User: The target is a DUF2314 domain-containing protein from Planctomycetia: MKQLLGVALVIALVGCGKKPVEDKVSYVADDDPGMKAAIEKARTTVSQFTAVLKAPKPTQKGLSVKMAFADGKNTEHMWLSNVTLDGTTFHGIVNNDPEHVKTVKIGDKASIEVKKISDWMYIENKKLVGGYTLRALRDAMPPAERAEMDKSLPFTVD

The starting nanobody is: QVQLQESGGGLVQAGGSLRLSCAVSGIAVRYLQIYWYRQAPGKQRELVAIIRTSGRTEYADSAKGRFTISRDNTKNTVYLQMDNLKPEDTAVYYCNAGFELWDYWGQGTQVTVSS

Predicted starting complex, target first:
């Protein structure tokens, strides 16, 4: 029997409760200027995503939004799949495993106001559209590791 | 290219031990959450253990107390130590590495536990 969950994709964005041995390259803090700019870019451009969501084309896949979850000590940003829009609220299914927060798990239903998302993305003709927080994480990687990772991605990043 | 390669499988008598390795190339393992899955013939693939990027570990009930997942960042490798093996542990064991919405799979290594 096939696993009904999509390809398990598990990397938490940097949470508020950094570990004592902080990996400067692996994690980007919530207060990092690059990450903040990425979240703002996602919010100011979200109308591109909602237009696609309302009238999706067969060439457009993987429509996802990212939102914050908190458990009192930690905050993590998780992707939602199976996204729908009801008024100004997205609904979806949590599609990656949390690193720290215990209040949410893959497969849970979740909702977020459009203006409060952390990111949005979709794939079109093998190209990433949106995904500004992913772009920020990639930019933080050492160039050699980023290049090797990019070769393994099922899409290209401009 | 990011690649995962499992090793350390084989035939072992019940009560014995094996240590599986998942060697990662192309990216530092510290960026990845690593999962061990297993699949016995005719059965569903099941999760066995997880090591998070932070180093925190989680185990399926069937593995708790017998299996230990660990990571060596200097060797860029994740391990699954399997103790007190039972015939029910016979399966192909796979490592899986996650990064954001994407993941990478190894080819699997066979573990066979004879009674």
């Amino acid at each position: 029997m096939k696993q009904l969950l999509g390809v398990a994709l598990v990397i938490a964005l940097v949470g508020c409760g950094k570990k004592p041995v902080e990996d400067k390259v692996s994690y980007v803090a919530d207060d990092d200027p690059g990450m903040k700019a990425a979240i703002e870019k996602a919010r100011t451009t979200v109308s591109q995503f909602t237009a696609v969501l309302k009238a999706p084309k067969p060439t457009q896949k993987g429509l996802s939004v990212k939102m914050a979850f908190a458990d009192g000590k930690n905050t993590e940003h998780m992707w939602l799949s199976n996204v729908t829009l009801d008024g100004t609220t997205f609904h979806g299914i949590v599609n990656n495993d949390p690193e720290h927060v215990k209040t949410v798990k893959i497969g849970d239903k979740a909702s977020i106001e459009v203006k409060k998302i952390s990111d949005w993305m979709y794939i079109e003709n093998k190209k990433l559209v949106g995904g500004y927080t992913l772009r920020a994480l990639r930019d933080a990687m050492p160039p050699a590791e980023r290049a090797e990772m990019d070769k393994s991605l099922p899409f290209t990043v401009d | 290219q990011v690649q995962l390669q499992e090793s350390g499988g084989g035939l072992v008598q019940a009560g014995g031990s094996l240590r599986l390795s998942c060697a990662v190339s192309g990216i530092a393992v510290r960026y990845l959450q690593i999962y061990w899955y297993r699949q016995a013939p005719g059965k569903q693939r099941e999760l066995v253990a997880i090591i998070r990027t932070s180093g925190r570990t989680e185990y399926a009930d069937s593995a708790k107390g017998r299996f230990t997942i660990s990571r060596d960042n200097t060797k860029n490798t994740v391990y699954l130590q399997m103790d007190n093996l039972k015939p029910e542990d016979t399966a192909v064991y796979y490592c899986n590495a996650g990064f954001e919405l994407w993941d990478y799979w190894g080819q699997g290594t066979q573990v066979t536990v004879s009674s």

Where do they meet?

Advisor: The target offers an acidic helix (Glu145, Glu148), a polar loop (Asn95 to Lys102), and a hydrophobic patch (Trp79, Met121, Leu134, Met149) near Lys66. The nanobody's CDR1 loop faces the helix, CDR2 the polar loop, and CDR3 the patch. Numbering is sequential along each chain, and residues below are the binder's unless assigned to the target. All structures and binding effects are plausible computed estimates, not measurements.

User: What happens with valine in place of Ala28, glycine in place of Phe99 and leucine in place of Asp103?

Advisor: This mutant scores far below the starting design and has no reliable pose. Phe99 originally rests against target Met141 and Met149, so losing its ring may matter, though the three effects cannot be separated.

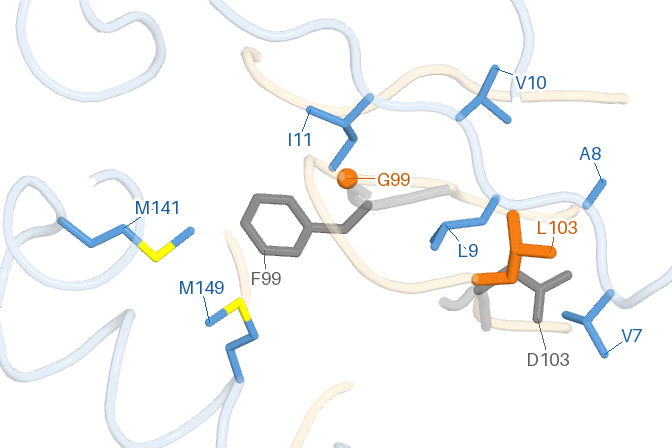
Leucine in place of Asp103 and glycine in place of Phe99, overlaid on the earlier pose near target Leu9, Met141 and Met149 (old side chains gray, new orange, target blue). In every panel, a dashed line is a polar contact in that particular model; only those that persist from model to model count as bonds in the text.

User: And tyrosine in place of Arg52?

Advisor: The predicted effect is negative. Arg52 forms a salt bridge with target Asp97, which neutral tyrosine cannot do. That may be costly in this background, but the mutant's placement is uncertain.

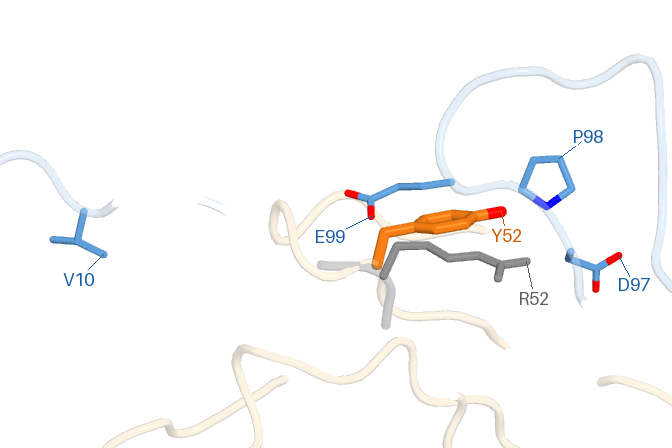
Tyrosine in place of Arg52, near target Asp97 and Glu99.

User: Lysine in place of Ala28?

Advisor: It is predicted to improve binding greatly and becomes the current lead. Alanine offers only a backbone hydrogen bond to target Glu145, whereas lysine lies along that residue and forms a salt bridge with target Glu148. The longer side chain probably engages the helix better. The nanobody also shifts, bringing Gly26 to target Ser152 and Ile27 onto target Met149.

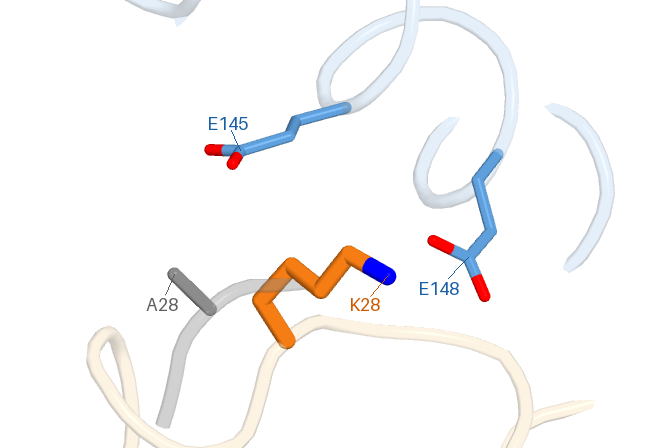
Lysine in place of Ala28, near target Glu145 and Glu148.

User: Asparagine in place of Ile27, glutamate in place of Asp103 and threonine in place of Tyr104?

Advisor: Together they are predicted to be very harmful. Asn27 still touches target Met149, and neither Glu103 nor Thr104 holds a steady contact. As the pose moves, Phe99 leaves target Met141 and Glu100 leaves target Leu134 and Leu137, suggesting poorer hydrophobic packing.

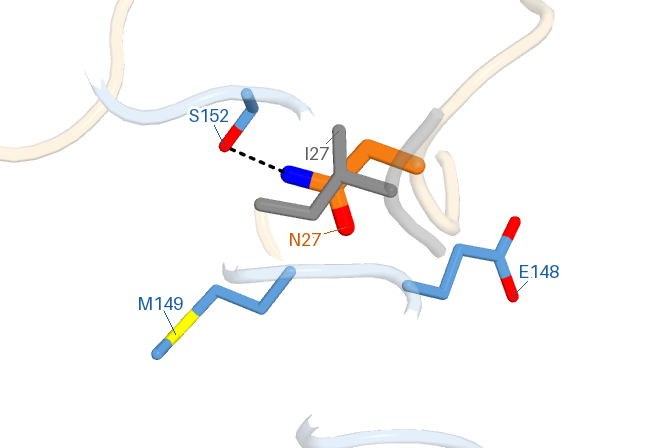
Asparagine in place of Ile27, near target Glu148 and Met149.

User: What about arginine in place of Tyr31?

Advisor: It scores below the current lead. A hydrogen bond to target Glu145 becomes a salt bridge, but Phe99 loses target Met141 and Glu100 loses target Leu137. The ring may support neighboring packing that is worth more than the added charge.

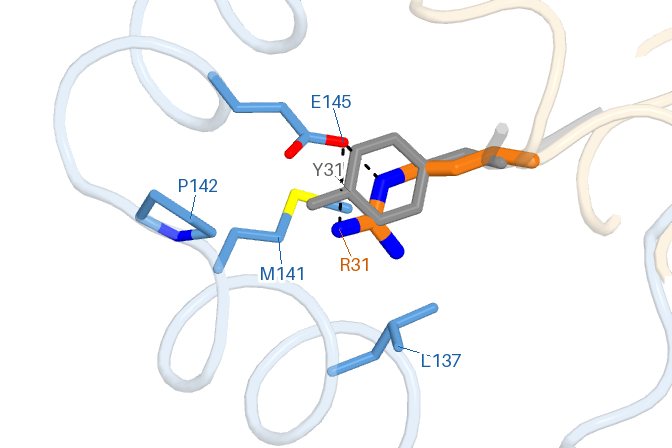
Arginine in place of Tyr31, near target Met141 and Glu145.

User: Tyrosine in place of Arg52, serine in place of Thr53 and arginine in place of Gly98?

Advisor: The combination is predicted to be helpful and becomes the current lead. Position 52 trades its salt bridge with target Asp97 for a hydrogen bond to target Lys102, while Ser53 gives up bonds to target Glu99. In the shifted pose, Arg98, Gln33 and Tyr35 all engage target Asn96. Since Tyr52 alone is unfavorable, its companions apparently compensate or change its setting.

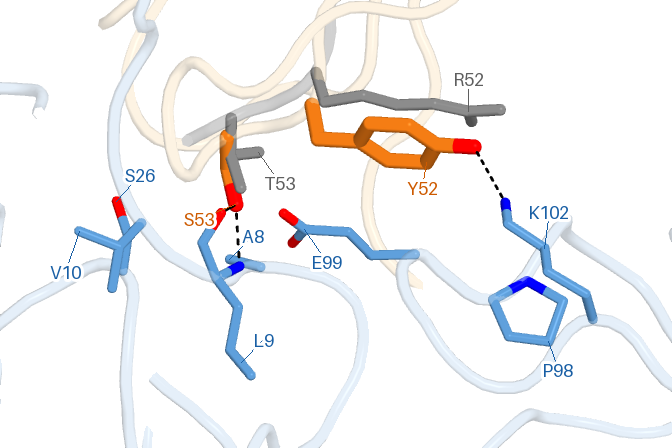
Serine in place of Thr53 and tyrosine in place of Arg52, near target Glu99 and Lys102.

User: Alanine in place of Lys28, arginine in place of Tyr52 and proline in place of Leu101?

Advisor: The predicted effect is strongly negative. Ala28 loses the salt bridge to target Glu148, Arg52 the bond to target Lys102, and Pro101 the packing against target Ser64 and Met121. All three loops surrender contacts, so the cost may be shared.

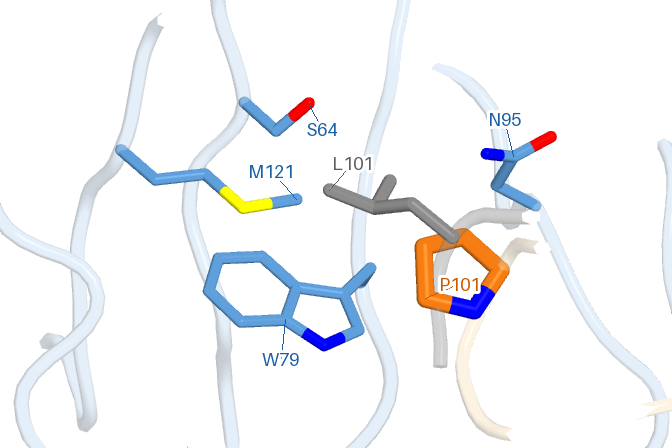
Proline in place of Leu101, near target Trp79 and Met121.

User: Arginine in place of Tyr52, threonine in place of Ser53 and aspartate in place of Arg98?

Advisor: This mutant scores far below the current lead. Arg52 and Thr53 recover bonds to target Asp97 and Glu99, but the network around target Asn96 dissolves. Asp98 also brings negative charge toward target Asp97, plausibly causing repulsion.

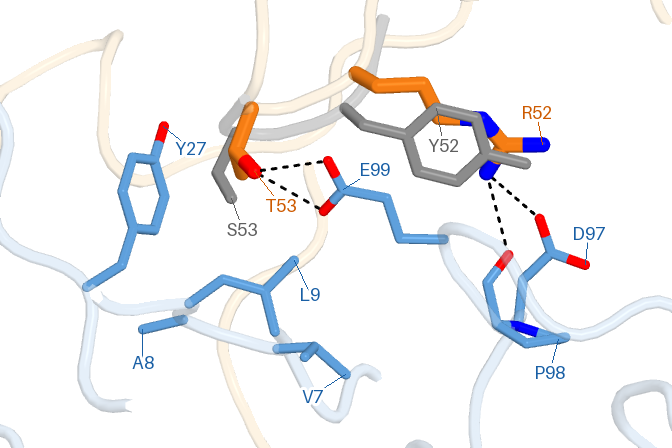
Arginine in place of Tyr52 and threonine in place of Ser53, near target Asp97 and Glu99.

User: Asparagine in place of Gly26, glutamate in place of Tyr52 and tyrosine in place of Arg98?

Advisor: They are predicted to impair binding severely. The original residues contact target Ser152, Glu99 and Asn96 respectively; the mutant cannot be placed reliably. A more negative surface may suit the target's acidic loop poorly.

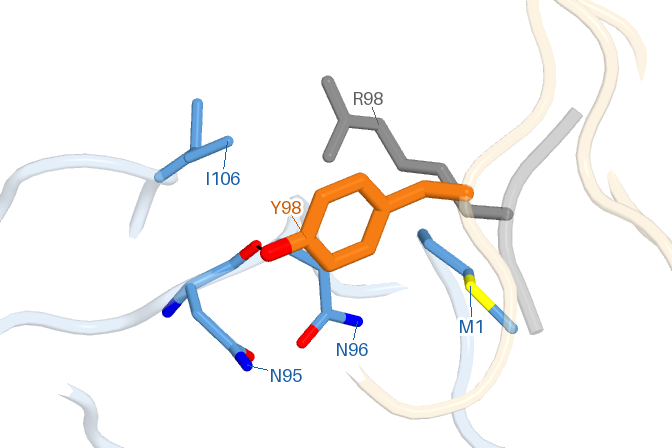
Tyrosine in place of Arg98, near target Asn95 and Asn96.

User: How about tyrosine in place of Trp102?

Advisor: That alone is predicted to be very harmful. Tryptophan spans target Met121, Leu134 and Phe155, while tyrosine reaches only target Pro154 and Phe155. Lys28 also loses its salt bridge. The smaller, more polar ring probably fills this hydrophobic space less well.

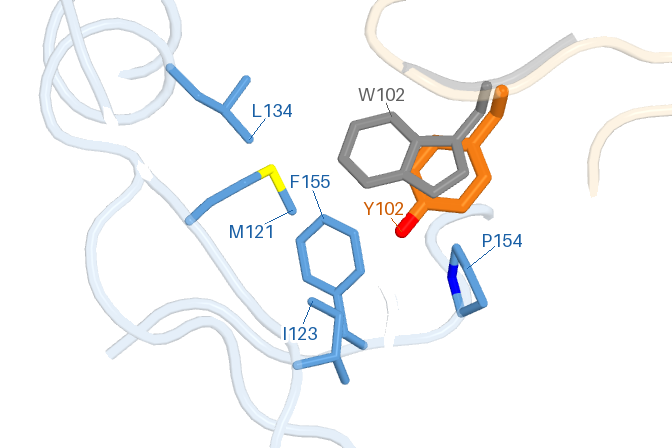
Tyrosine in place of Trp102, near target Met121, Leu134 and Phe155.

User: Asparagine in place of Tyr52, proline in place of Ser54 and lysine in place of Tyr104?

Advisor: The mutant scores far below the current lead, with no dependable pose. Tyr104 only grazes the target, but Tyr52 and Ser54 hydrogen-bond to target Lys102 and Glu99. Losing their hydroxyls and constraining CDR2 with proline could both contribute.

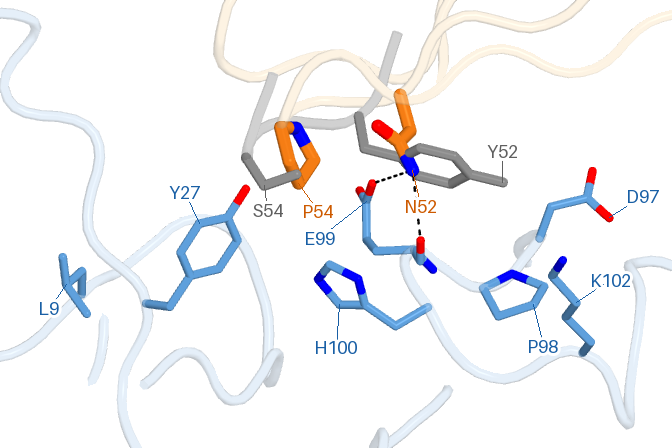
Proline in place of Ser54 and asparagine in place of Tyr52, near target Glu99 and Lys102.

User: Leucine in place of Phe99?

Advisor: A large negative effect is predicted. Phenylalanine nestles among target Leu134, Leu137, Met141 and Met149, whereas leucine merely brushes target Ser152. The nanobody moves and CDR1 loses contacts too. Hydrophobicity without the ring's size and shape seems insufficient.

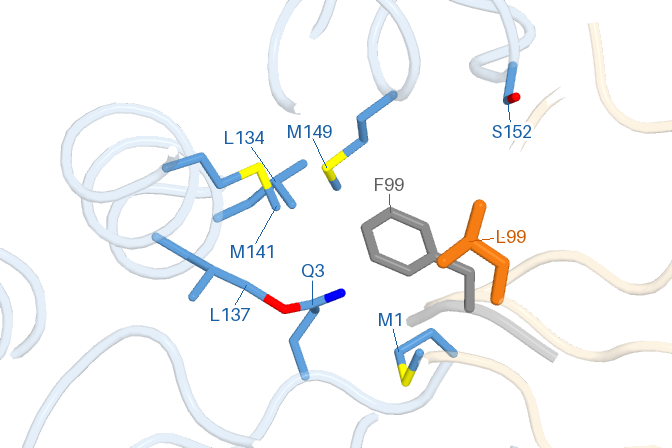
Leucine in place of Phe99, near target Leu134, Met141 and Met149.

User: Glutamate in place of Gln33, threonine in place of Ser53 and aspartate in place of Ser54?

Advisor: These are predicted to impair binding greatly. Gln33 hydrogen-bonds to target Asn96 and Asp97, and Ser54 to target Glu99. Two added acids might repel that loop, although the new geometry is too uncertain to tell.

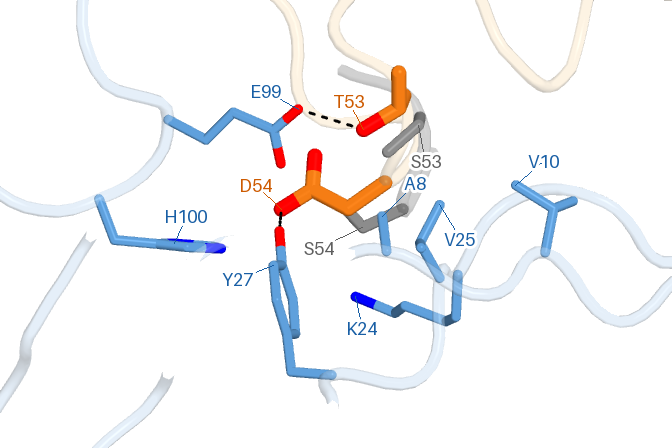
Aspartate in place of Ser54 and threonine in place of Ser53, near target Tyr27 and Glu99.

User: Lysine in place of Arg30, and threonine in place of both Ile51 and Ser54?

Advisor: This scores far below the current lead. Lys30 preserves the salt bridge to target Glu145, and position 51 has no stable contact either way. Thr54 loses the bond to target Glu99, and bonds to target Asn96 and Lys102 vanish as the pose shifts, perhaps because CDR2 sits differently.

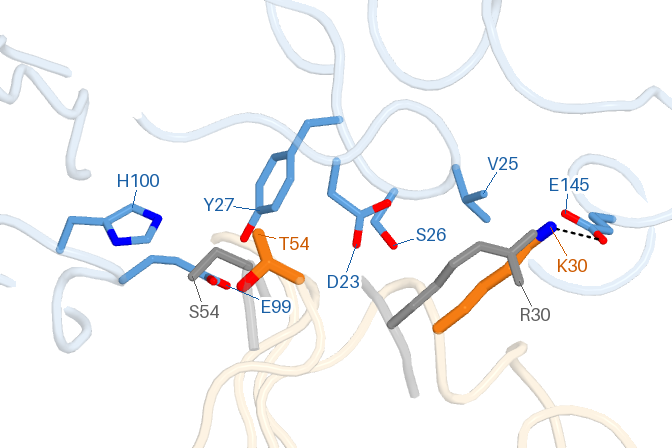
Threonine in place of Ser54 and lysine in place of Arg30, near target Glu99 and Glu145.

User: Tyrosine in place of Lys28, aspartate in place of Gln33 and serine in place of Asp103?

Advisor: The predicted effect is positive, making this the current lead. Tyr28 gives up the salt bridge but lies across target Glu145 and Glu148, suggesting that packing can serve here without charge. Asp33 drops glutamine's hydrogen bonds, and position 103 still has no lasting contact. The pose shifts, letting Arg98 hydrogen-bond to target Asn96 and pair with target Asp97. No single substitution can take the credit.

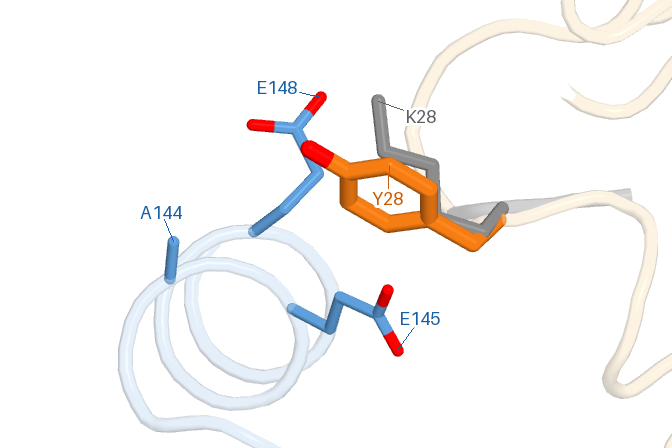
Tyrosine in place of Lys28, near target Glu145 and Glu148.

User: Glutamine in place of Gly26, phenylalanine in place of Ser54 and tyrosine in place of Leu101?

Advisor: They are predicted to be highly harmful, and no trustworthy pose emerges. Gly26 bonds to target Ser152, Ser54 to target Glu99, and Leu101 fits against target Trp79 and Met121. Each replacement is larger, so crowding is possible.

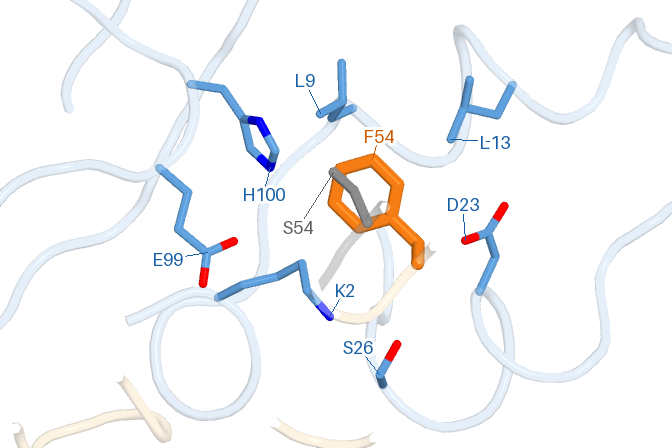
Phenylalanine in place of Ser54, near target Glu99 and His100.

User: Phenylalanine in place of both Tyr28 and Tyr52, and tyrosine in place of Phe99?

Advisor: This mutant scores below the current lead. All three rings keep their packing, but Phe52 lacks the hydroxyl that bonds to target Lys102, and Arg98 loses target Asn96 and Asp97. Those polar losses may outweigh gains such as Tyr99 touching target Leu153.

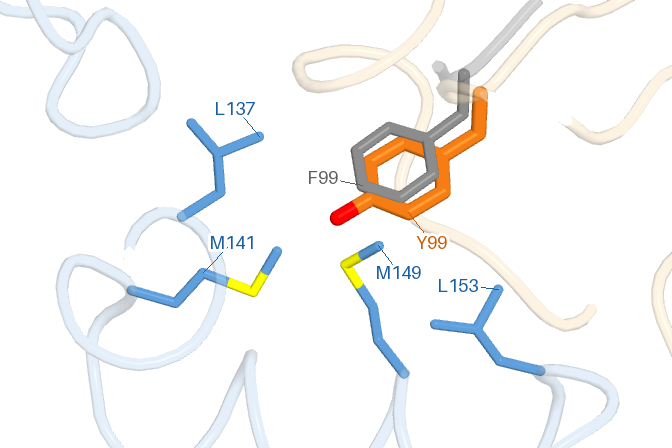
Tyrosine in place of Phe99, near target Met141, Met149 and Leu153.

User: Which design is best overall?

Advisor: The one carrying Tyr28, Asp33, Tyr52, Ser53, Arg98 and Ser103 scores far above the start, with a confidently predicted interface: QVQLQESGGGLVQAGGSLRLSCAVSGIYVRYLDIYWYRQAPGKQRELVAIIYSSGRTEYADSAKGRFTISRDNTKNTVYLQMDNLKPEDTAVYYCNARFELWSYWGQGTQVTVSS

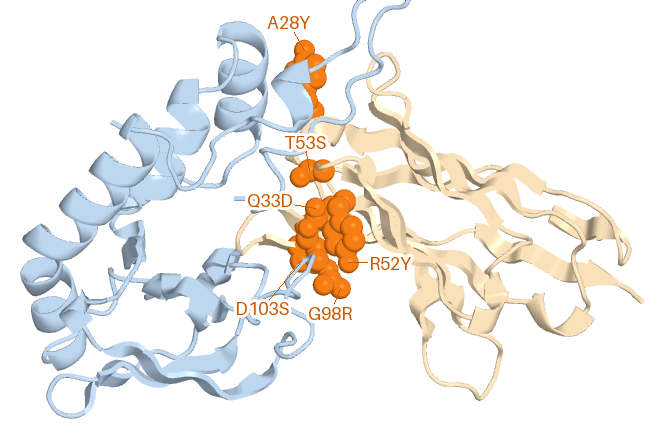
The final complex, with the target pale blue, the binder pale orange and substituted side chains as orange spheres.

User: What does this target want from a binder?

Advisor: At the hydrophobic patch, the predictions favor large aromatics, Phe99 and Trp102, both supported by single substitutions. Beside them, Leu101 covers target Trp79 and Glu100, never varied, pairs with target Lys66.

Along the acidic helix, they favor a long or aromatic side chain at position 28 and tyrosine at 31, with Arg30 supplying a salt bridge. At the polar loop, they favor Arg98 together with Tyr52 and a small hydrogen-bonding Ser54, though that evidence comes from combined substitutions.

They disfavor shrinking the CDR3 aromatics or trading Tyr31 for arginine and, less certainly, placing acids at 52, 54 or 98, or bulk or proline at 54 or 101.